# Side-chain changes in a nanobody against a DUF2513 protein

The binder covers a helix and a neighbouring loop of a DUF2513 domain-containing protein from Hyphomicrobiales, a surface that mixes nonpolar and acidic side chains. All structures and outcomes here are computational predictions and may differ from real binding.

Target: MKRDMDLVRDVLLALEDVPAHFGAPVKLTIGQAPLAFADRPNGDVAYHIRIMTQGDLISMGGISEDGITIERYHGFRWLGHEFLDDVRDPKAWSAAKDGAKKVGSGSLGFIWEVAKSLGKYELGKRLGIPLS

Starting nanobody: QVQLQESGGGLVQAGGSLRLSCAASGRTDSLKAMGWFRQAPGKEREFVAAVGRRDGSTYNADSVKGRFTISRDNAKNTVSLQMNSLKPEDTAVYYCAAFEGGIINEKYVDYWGQGTQVTVSS

Here is the predicted structure of the unmutated complex.
């Protein structure tokens, strides 16, 4: 299964307003709101949620044997917040993907680094200070 | 731009049926999904059902599962909601919604219809 960073971003966007934490976990079902995604098979969504959990973007107790039920969703991890902050803006996300494509890189990690750099550059311009 | 026009609302007795329809016009090529939300008096707007453009996958709220069926006619850019076994709790203004993105969530609705009233009497 190939990693799709558009789906990763969409899952984070869908989950950012879910009021979950370890003391108040939330039950989620893949294929139902908030985890309903047009033209995305449930298996693709489940795969991405698992690797996002392994990558410390989000926290959960696991996906049940039915392949779609998350009995205990615990919310974002710090890295999930950082990534979404870098790629939330659709223009920044599109520009980062376009930039990676122009230099011949398909690496999703490179796309994220481009998005981080664009965010720092824009912030430096707006505040009138250099950011490295 | 996309414009949405609902039809089919009205008054019906409990146990009855209604069929809502929503026609999309304008730049409909950009749409990935269409669906329905509803808002009862004094309550927040809630998701009812949606259908994806490409594979026709449907998404239903638990409260209407088995009673409501959403369908889409891509040639006419219309979406319909067949509502069976209606209950007084289904009384609400029903809004057609269209999505340019893939996230089936109220926050990511790009276009709303004006709404059509459904009233279910006991």
């Amino acid at each position: 299964m190939k990693r799709d960073m558009d789906l990763v971003r969409d899952v984070l966007l869908a989950l950012e307003d879910v009021p979950a934490h370890f003391g108040a976990p939330v039950k989620l079902t893949i294929g139902q709101a908030p985890l309903a995604f047009a033209d995305r098979p449930n298996g693709d969504v489940a795969y991405h949620i698992r690797i996002m959990t392994q990558g410390d973007l989000i926290s959960m107790g696991g996906i049940s044997e039915d392949g779609i039920t998350i009995e205990r969703y615990h919310g974002f991890r710090w890295l999930g917040h950082e990534f979404l902050d870098d790629v939330r803006d659709p223009k920044a996300w599109s520009a980062a993907k376009d930039g990676a494509k122009k230099v011949g890189s398909g690496s999703l990690g490179f796309i994220w680094e481009v998005a981080k750099s664009l965010g720092k550059y824009e912030l430096g311009k707006r505040l009138g200070i250099p950011l490295s | 731009q996309v414009q949405l026009q609902e039809s089919g609302g009205g008054l019906v007795q409990a146990g009855g049926s209604l069929r809502l329809s929503c026609a999309a016009s304008g730049r409909t090529d950009s749409l990935k999904a269409m669906g329905w939300f509803r808002q009862a008096p004094g309550k927040e707007r809630e998701f009812v059902a949606a259908v994806g453009r490409r594979d026709g996958s449907t998404y239903n709220a638990d409260s209407v599962k088995g009673r409501f069926t959403i369908s889409r006619d891509n040639a006419k850019n219309t979406v319909s909601l067949q509502m069976n076994s209606l209950k007084p709790e289904d009384t609400a203004v029903y809004y057609c919604a269209a999505f340019e993105g893939g996230i089936i969530n109220e926050k990511y609705v790009d276009y709303w219809g004006q709404g059509t009233q459904v009233t279910v009497s006991s």

Numbering is sequential along each chain, not by an antibody scheme. Each design is made from and compared with the running best, initially the starting nanobody.

## G52→P

The binder's G52, in CDR2, only grazes target D39. Consider G52→P, which is predicted to worsen binding. Proline rests against target A38, but its ring may restrict the backbone or crowd a spot suited to glycine. The change is dropped.

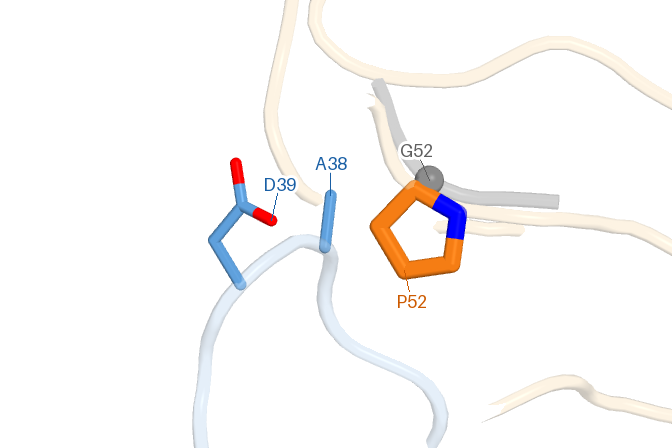
G52→P beside target A38 and D39, with the old side chain gray, the new one orange and target residues blue. The close-ups each come from a single predicted structure, whose polar contacts are dashed; the text counts only contacts that most of the models share.

## I103→Y and I104→Y

In CDR3, binder I103 lies against target D10, L13, A14 and F37. Binder I104 contacts target A36, F37 and A38, with a backbone hydrogen bond to A36. Predicted engagement with both tyrosines is greatly reduced. No reliable bound arrangement emerges, perhaps because one or both rings are too bulky. Both isoleucines stay.

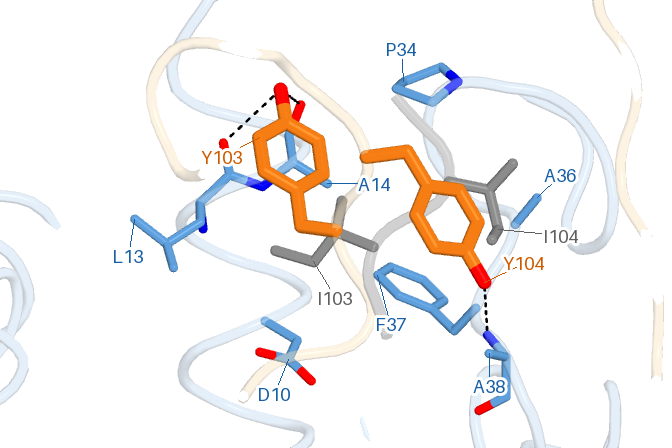
I103→Y and I104→Y with target D10, L13, A14, P34, A36, F37 and A38.

## R53→H

Binder R53, in CDR2, makes marginal contact with target D39. Modeling suggests that, upon R53→H, the binder retains its affinity. Histidine is equally peripheral, so the arginine's charge probably contributes little. R53 stays.

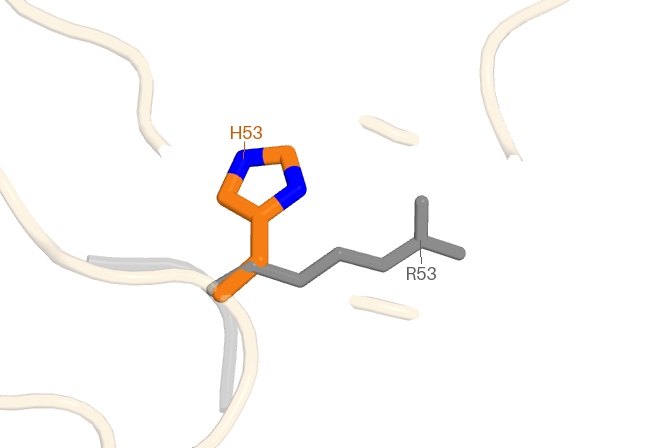
R53→H, with no target residue close enough to be drawn.

## N105→L and Y108→F

In CDR3, binder N105 brushes target P34, and binder Y108 brushes target L13 and E16. Together, the changes are expected to make the nanobody bind better. L105 reaches target A14, A33 and P34, and F108 settles against L13, although binder K107 loses its salt bridge to E16. Fuller coverage of this nonpolar surface may explain the gain, which this design cannot assign to either change. It becomes the running best.

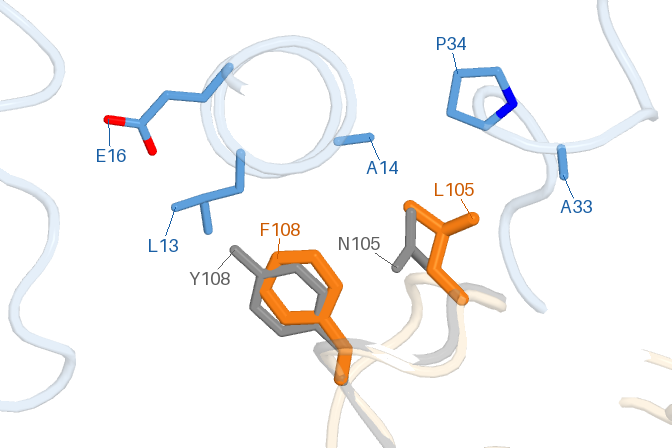
N105→L and Y108→F with target L13, A14, E16, A33 and P34.

## G102→K

Binder G102, in CDR3, forms a backbone-to-backbone hydrogen bond with target A38. With G102→K, the modeled complex seems just as tightly bound. Lysine keeps that bond and leans on A38, but brings its positive charge near target R40, so the effects may cancel. The change is not kept.

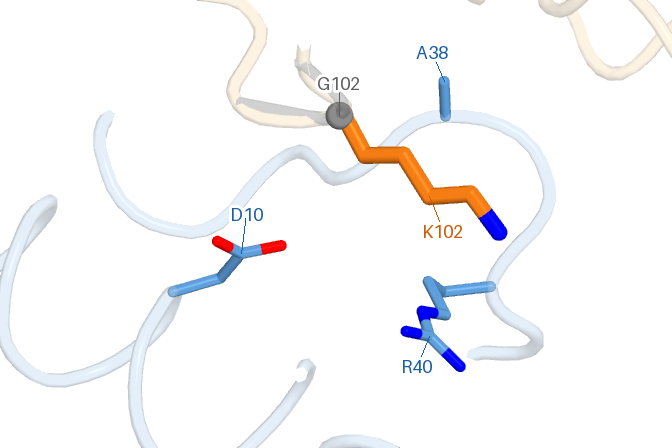
G102→K with target D10, A38 and R40.

## G52→V, R53→I and F108→W

Binder G52 and R53 skim target D39, while binder F108 rests on target L13. With these three changes, the nanobody is predicted to bind much less strongly. V52 meets target A38, I53 has no stable contact, and W108 stays on L13.

Elsewhere, binder R54 trades its backbone hydrogen bond to D39 for a salt bridge, binder Y59 shifts from target A38 to G31, and binder I104 loses target F37. Crowding at position 52 could displace these residues, but no single change is isolated. All are dropped.

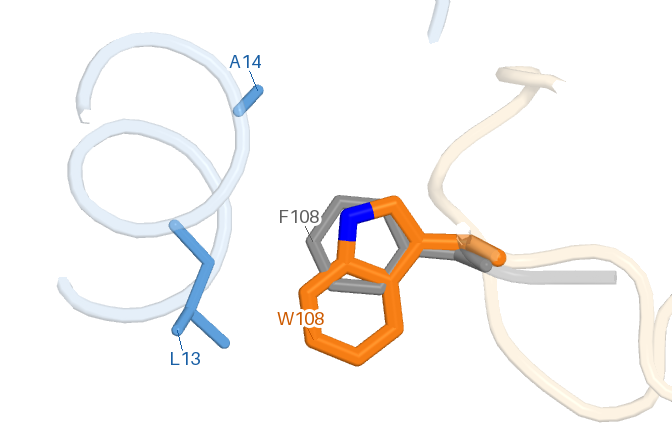
F108→W with target L13 and A14.

## A33→R and D55→G

Binder A33, in CDR1, barely reaches target A38, and binder D55, in CDR2, holds a negative charge near target D39. Consider this pair of changes, which is predicted to worsen binding severely. The binder cannot be placed reliably. Arginine may not fit, or glycine may loosen CDR2, outweighing any relief of repulsion. Neither is kept.

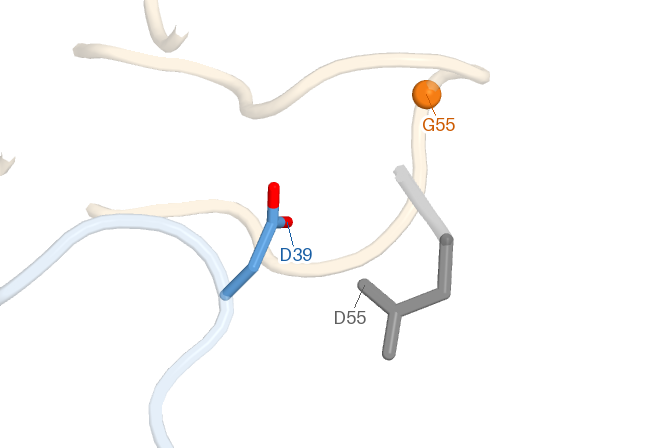
D55→G near target D39, with the variant laid onto the earlier design's pose.

## Y59→F, I103→N and I104→V

Binder Y59, in CDR2, contacts target A36 and A38 and hydrogen-bonds to the backbone of F37 and D39. Binder I103 covers target D10, L13 and F37, and binder I104 lies along A36 to A38. Predicted engagement after the three changes falls far below the running best. The binding geometry becomes uncertain. Losing the tyrosine hydroxyl, making position 103 polar and shortening position 104 could each contribute. All are discarded.

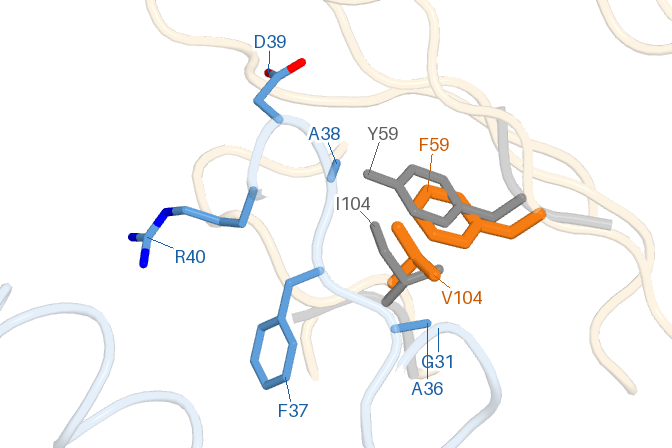
Y59→F and I104→V with target G31, A36, F37, A38, D39 and R40.

## F108→Y

Binder F108 sits against target L13. Modeling suggests that affinity is about the same when tyrosine is restored. Y108 only grazes L13 and E16, and binder L105 loses target A33, but binder K107 regains its salt bridge to E16. This apparently even trade points to N105→L as the main source of the earlier gain. F108 stays.

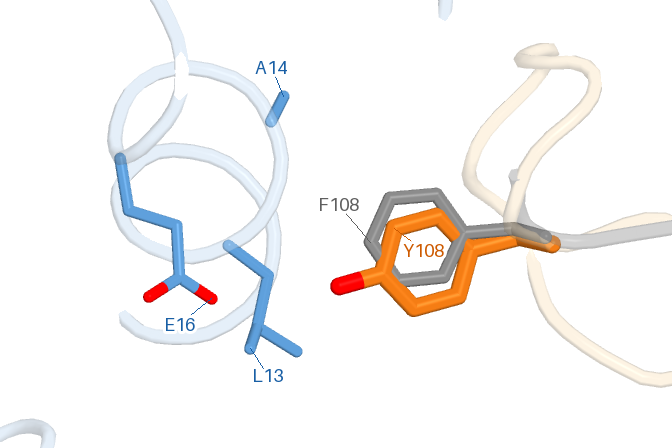
F108→Y with target L13, A14 and E16.

## L105→R

Binder L105 covers target A14, A33 and P34. L105→R is expected to make little difference to binding. Arginine keeps contact with P34, hydrogen-bonds to the backbone of A14 and forms a salt bridge with target D17. Polar contacts can apparently replace nonpolar ones here, so reaching the target may matter more than hydrophobicity. L105 stays.

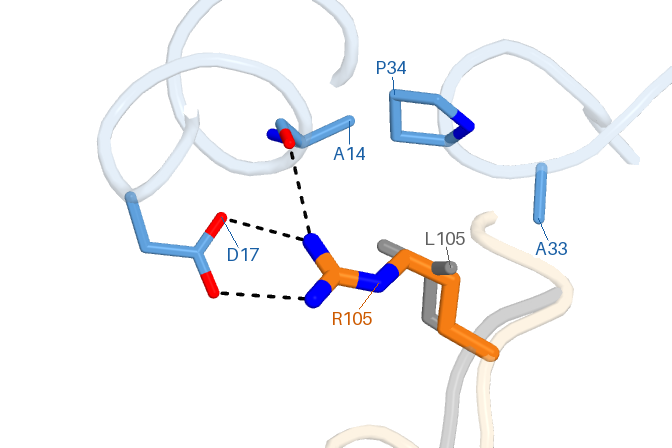
L105→R with target A14, D17, A33 and P34.

## G52→H, R54→K and F108→W

Binder G52 lies at the fringe of target D39, binder R54 in CDR2 rests on D39 and bonds to it through the backbone, and binder F108 contacts target L13. With the three changes, the modeled complex seems far more loosely bound. No dependable placement is found. Every replacement of G52 has accompanied a loss, suggesting limited room, but W108 also recurs and K54 is untested alone. None is kept.

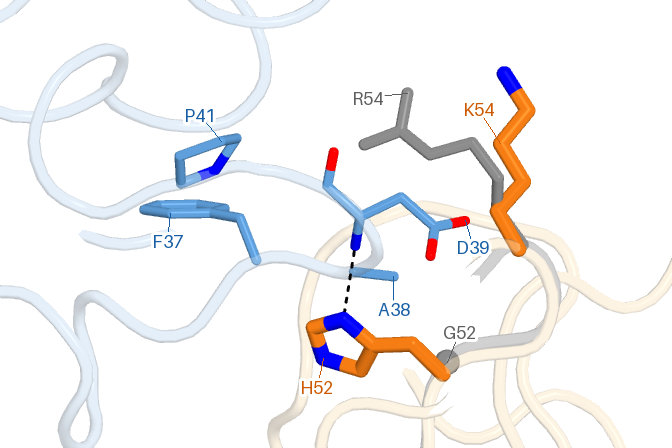
G52→H and R54→K with target F37, A38, D39 and P41.

## I103→L

Binder I103 fits against target D10, L13 and F37. If it is changed to leucine, the nanobody is predicted to bind much less strongly. L103 keeps L13 and F37 and exchanges D10 for A14, while binder I104 loses F37. These modest shifts do not fully explain so large a loss. Since the two residues are isomers, the site probably depends on isoleucine's branching next to the backbone. I103 stays.

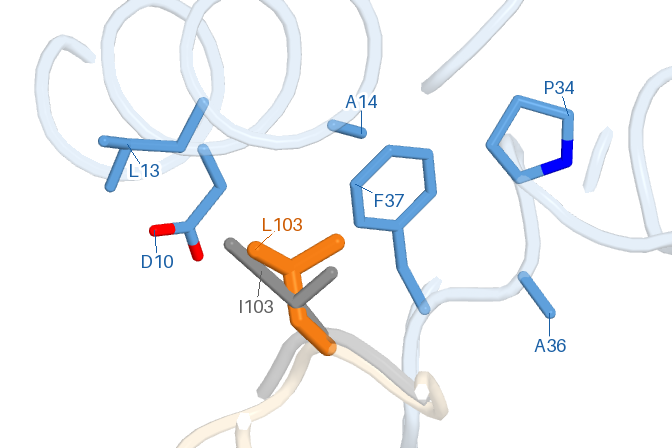
I103→L with target D10, L13, A14, P34, A36 and F37.

## K32→E, G102→K and I104→L

Binder K32, in CDR1, grazes target A38 and D39. Binder G102 and I104 form backbone bonds to target A38 and A36, respectively, and I104 also contacts A36 to A38. Consider the three changes together, which are predicted to improve binding.

L104 preserves the isoleucine's contacts, K102 keeps its backbone bond and adds contact with A38, and binder Y59 now rests on target F37. However, E32 sits near the like charge of D39, and K102 near that of R40. The contacts do not clearly explain the gain, and G102→K alone was neutral. This design becomes the running best.

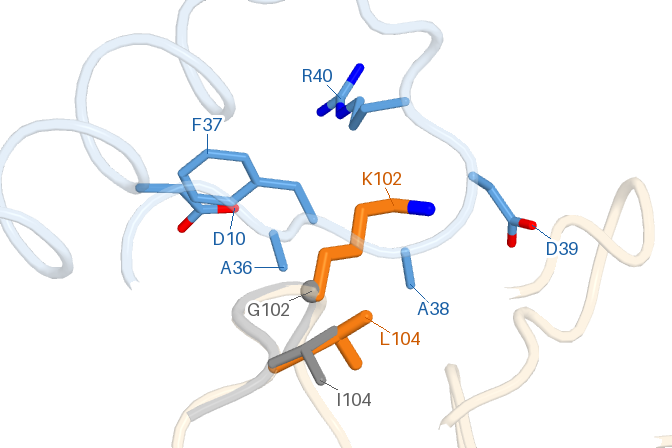
G102→K and I104→L with target D10, A36, F37, A38, D39 and R40.

## D55→T

Binder D55 touches target D39 and bonds to it through the backbone, despite their shared negative charge. Predicted engagement with D55→T is improved. Threonine keeps both interactions and adds a side-chain hydrogen bond to D39. The likely benefit is a hydrogen-bond donor in place of a repelling charge, something the earlier glycine's lack of a side chain could not offer. This design becomes the running best.

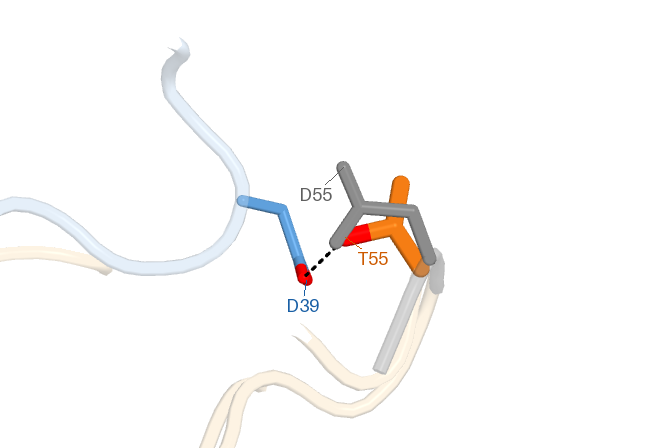
D55→T beside target D39.

## R53→W and L104→D

Binder R53 now bonds through its backbone to target D39. Binder L104 lies along target A36 to A38, with a backbone bond to A36. Modeling suggests that, upon both changes, the binder loses much of its affinity. No trustworthy complex emerges. Aspartate would press a charge against nonpolar residues, though tryptophan may also disturb CDR2. Both are dropped.

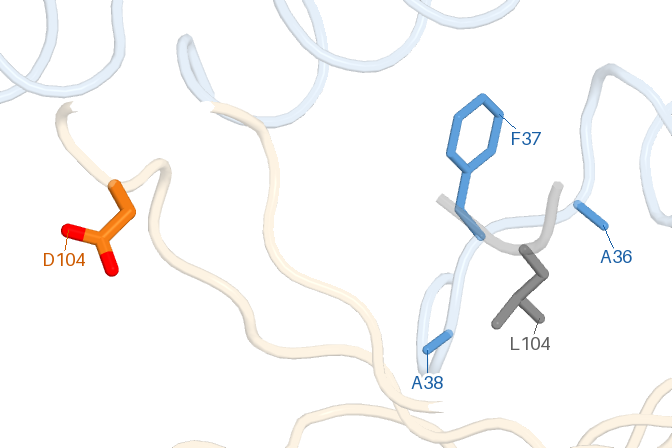
L104→D with target A36, F37 and A38, with the variant laid onto the earlier design's pose.

## The final design

The best design overall carries K32→E, D55→T, G102→K, I104→L, N105→L and Y108→F. It is predicted to bind far better than the starting nanobody, with a confidently modeled interface.

Final sequence: QVQLQESGGGLVQAGGSLRLSCAASGRTDSLEAMGWFRQAPGKEREFVAAVGRRTGSTYNADSVKGRFTISRDNAKNTVSLQMNSLKPEDTAVYYCAAFEGKILLEKFVDYWGQGTQVTVSS

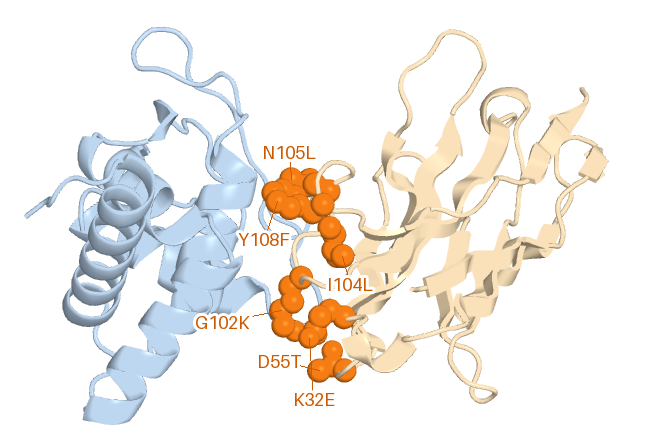
The final complex, with the target pale blue, the binder pale orange and side chains that differ from the start as orange spheres.

## What the target wants from a binder

The predictions favor an aliphatic CDR3 core: isoleucine at binder position 103 against target D10, L13 and F37, and leucine or isoleucine at 104 along A36 to A38. Backbone bonds from binder positions 102 and 104 hold this target loop. Leucine or arginine at 105 reaches target A14 and P34, phenylalanine or tyrosine serves at 108 near L13, and binder K107 pairs with D17.

In CDR2, the predictions favor hydrogen-bond donors around target D39, supplied by the backbone of binder positions 53 to 55 and the T55 side chain. Binder Y59 bonds to the target loop's backbone, and framework D62 to target Q32.

The clearest changes to avoid are leucine at 103 and proline at 52, where glycine appears safest. Aromatic or polar residues at 103 or 104, tryptophan at 108, arginine at 33 and loss of the Y59 hydroxyl also look unfavorable, although they were tested only alongside other changes.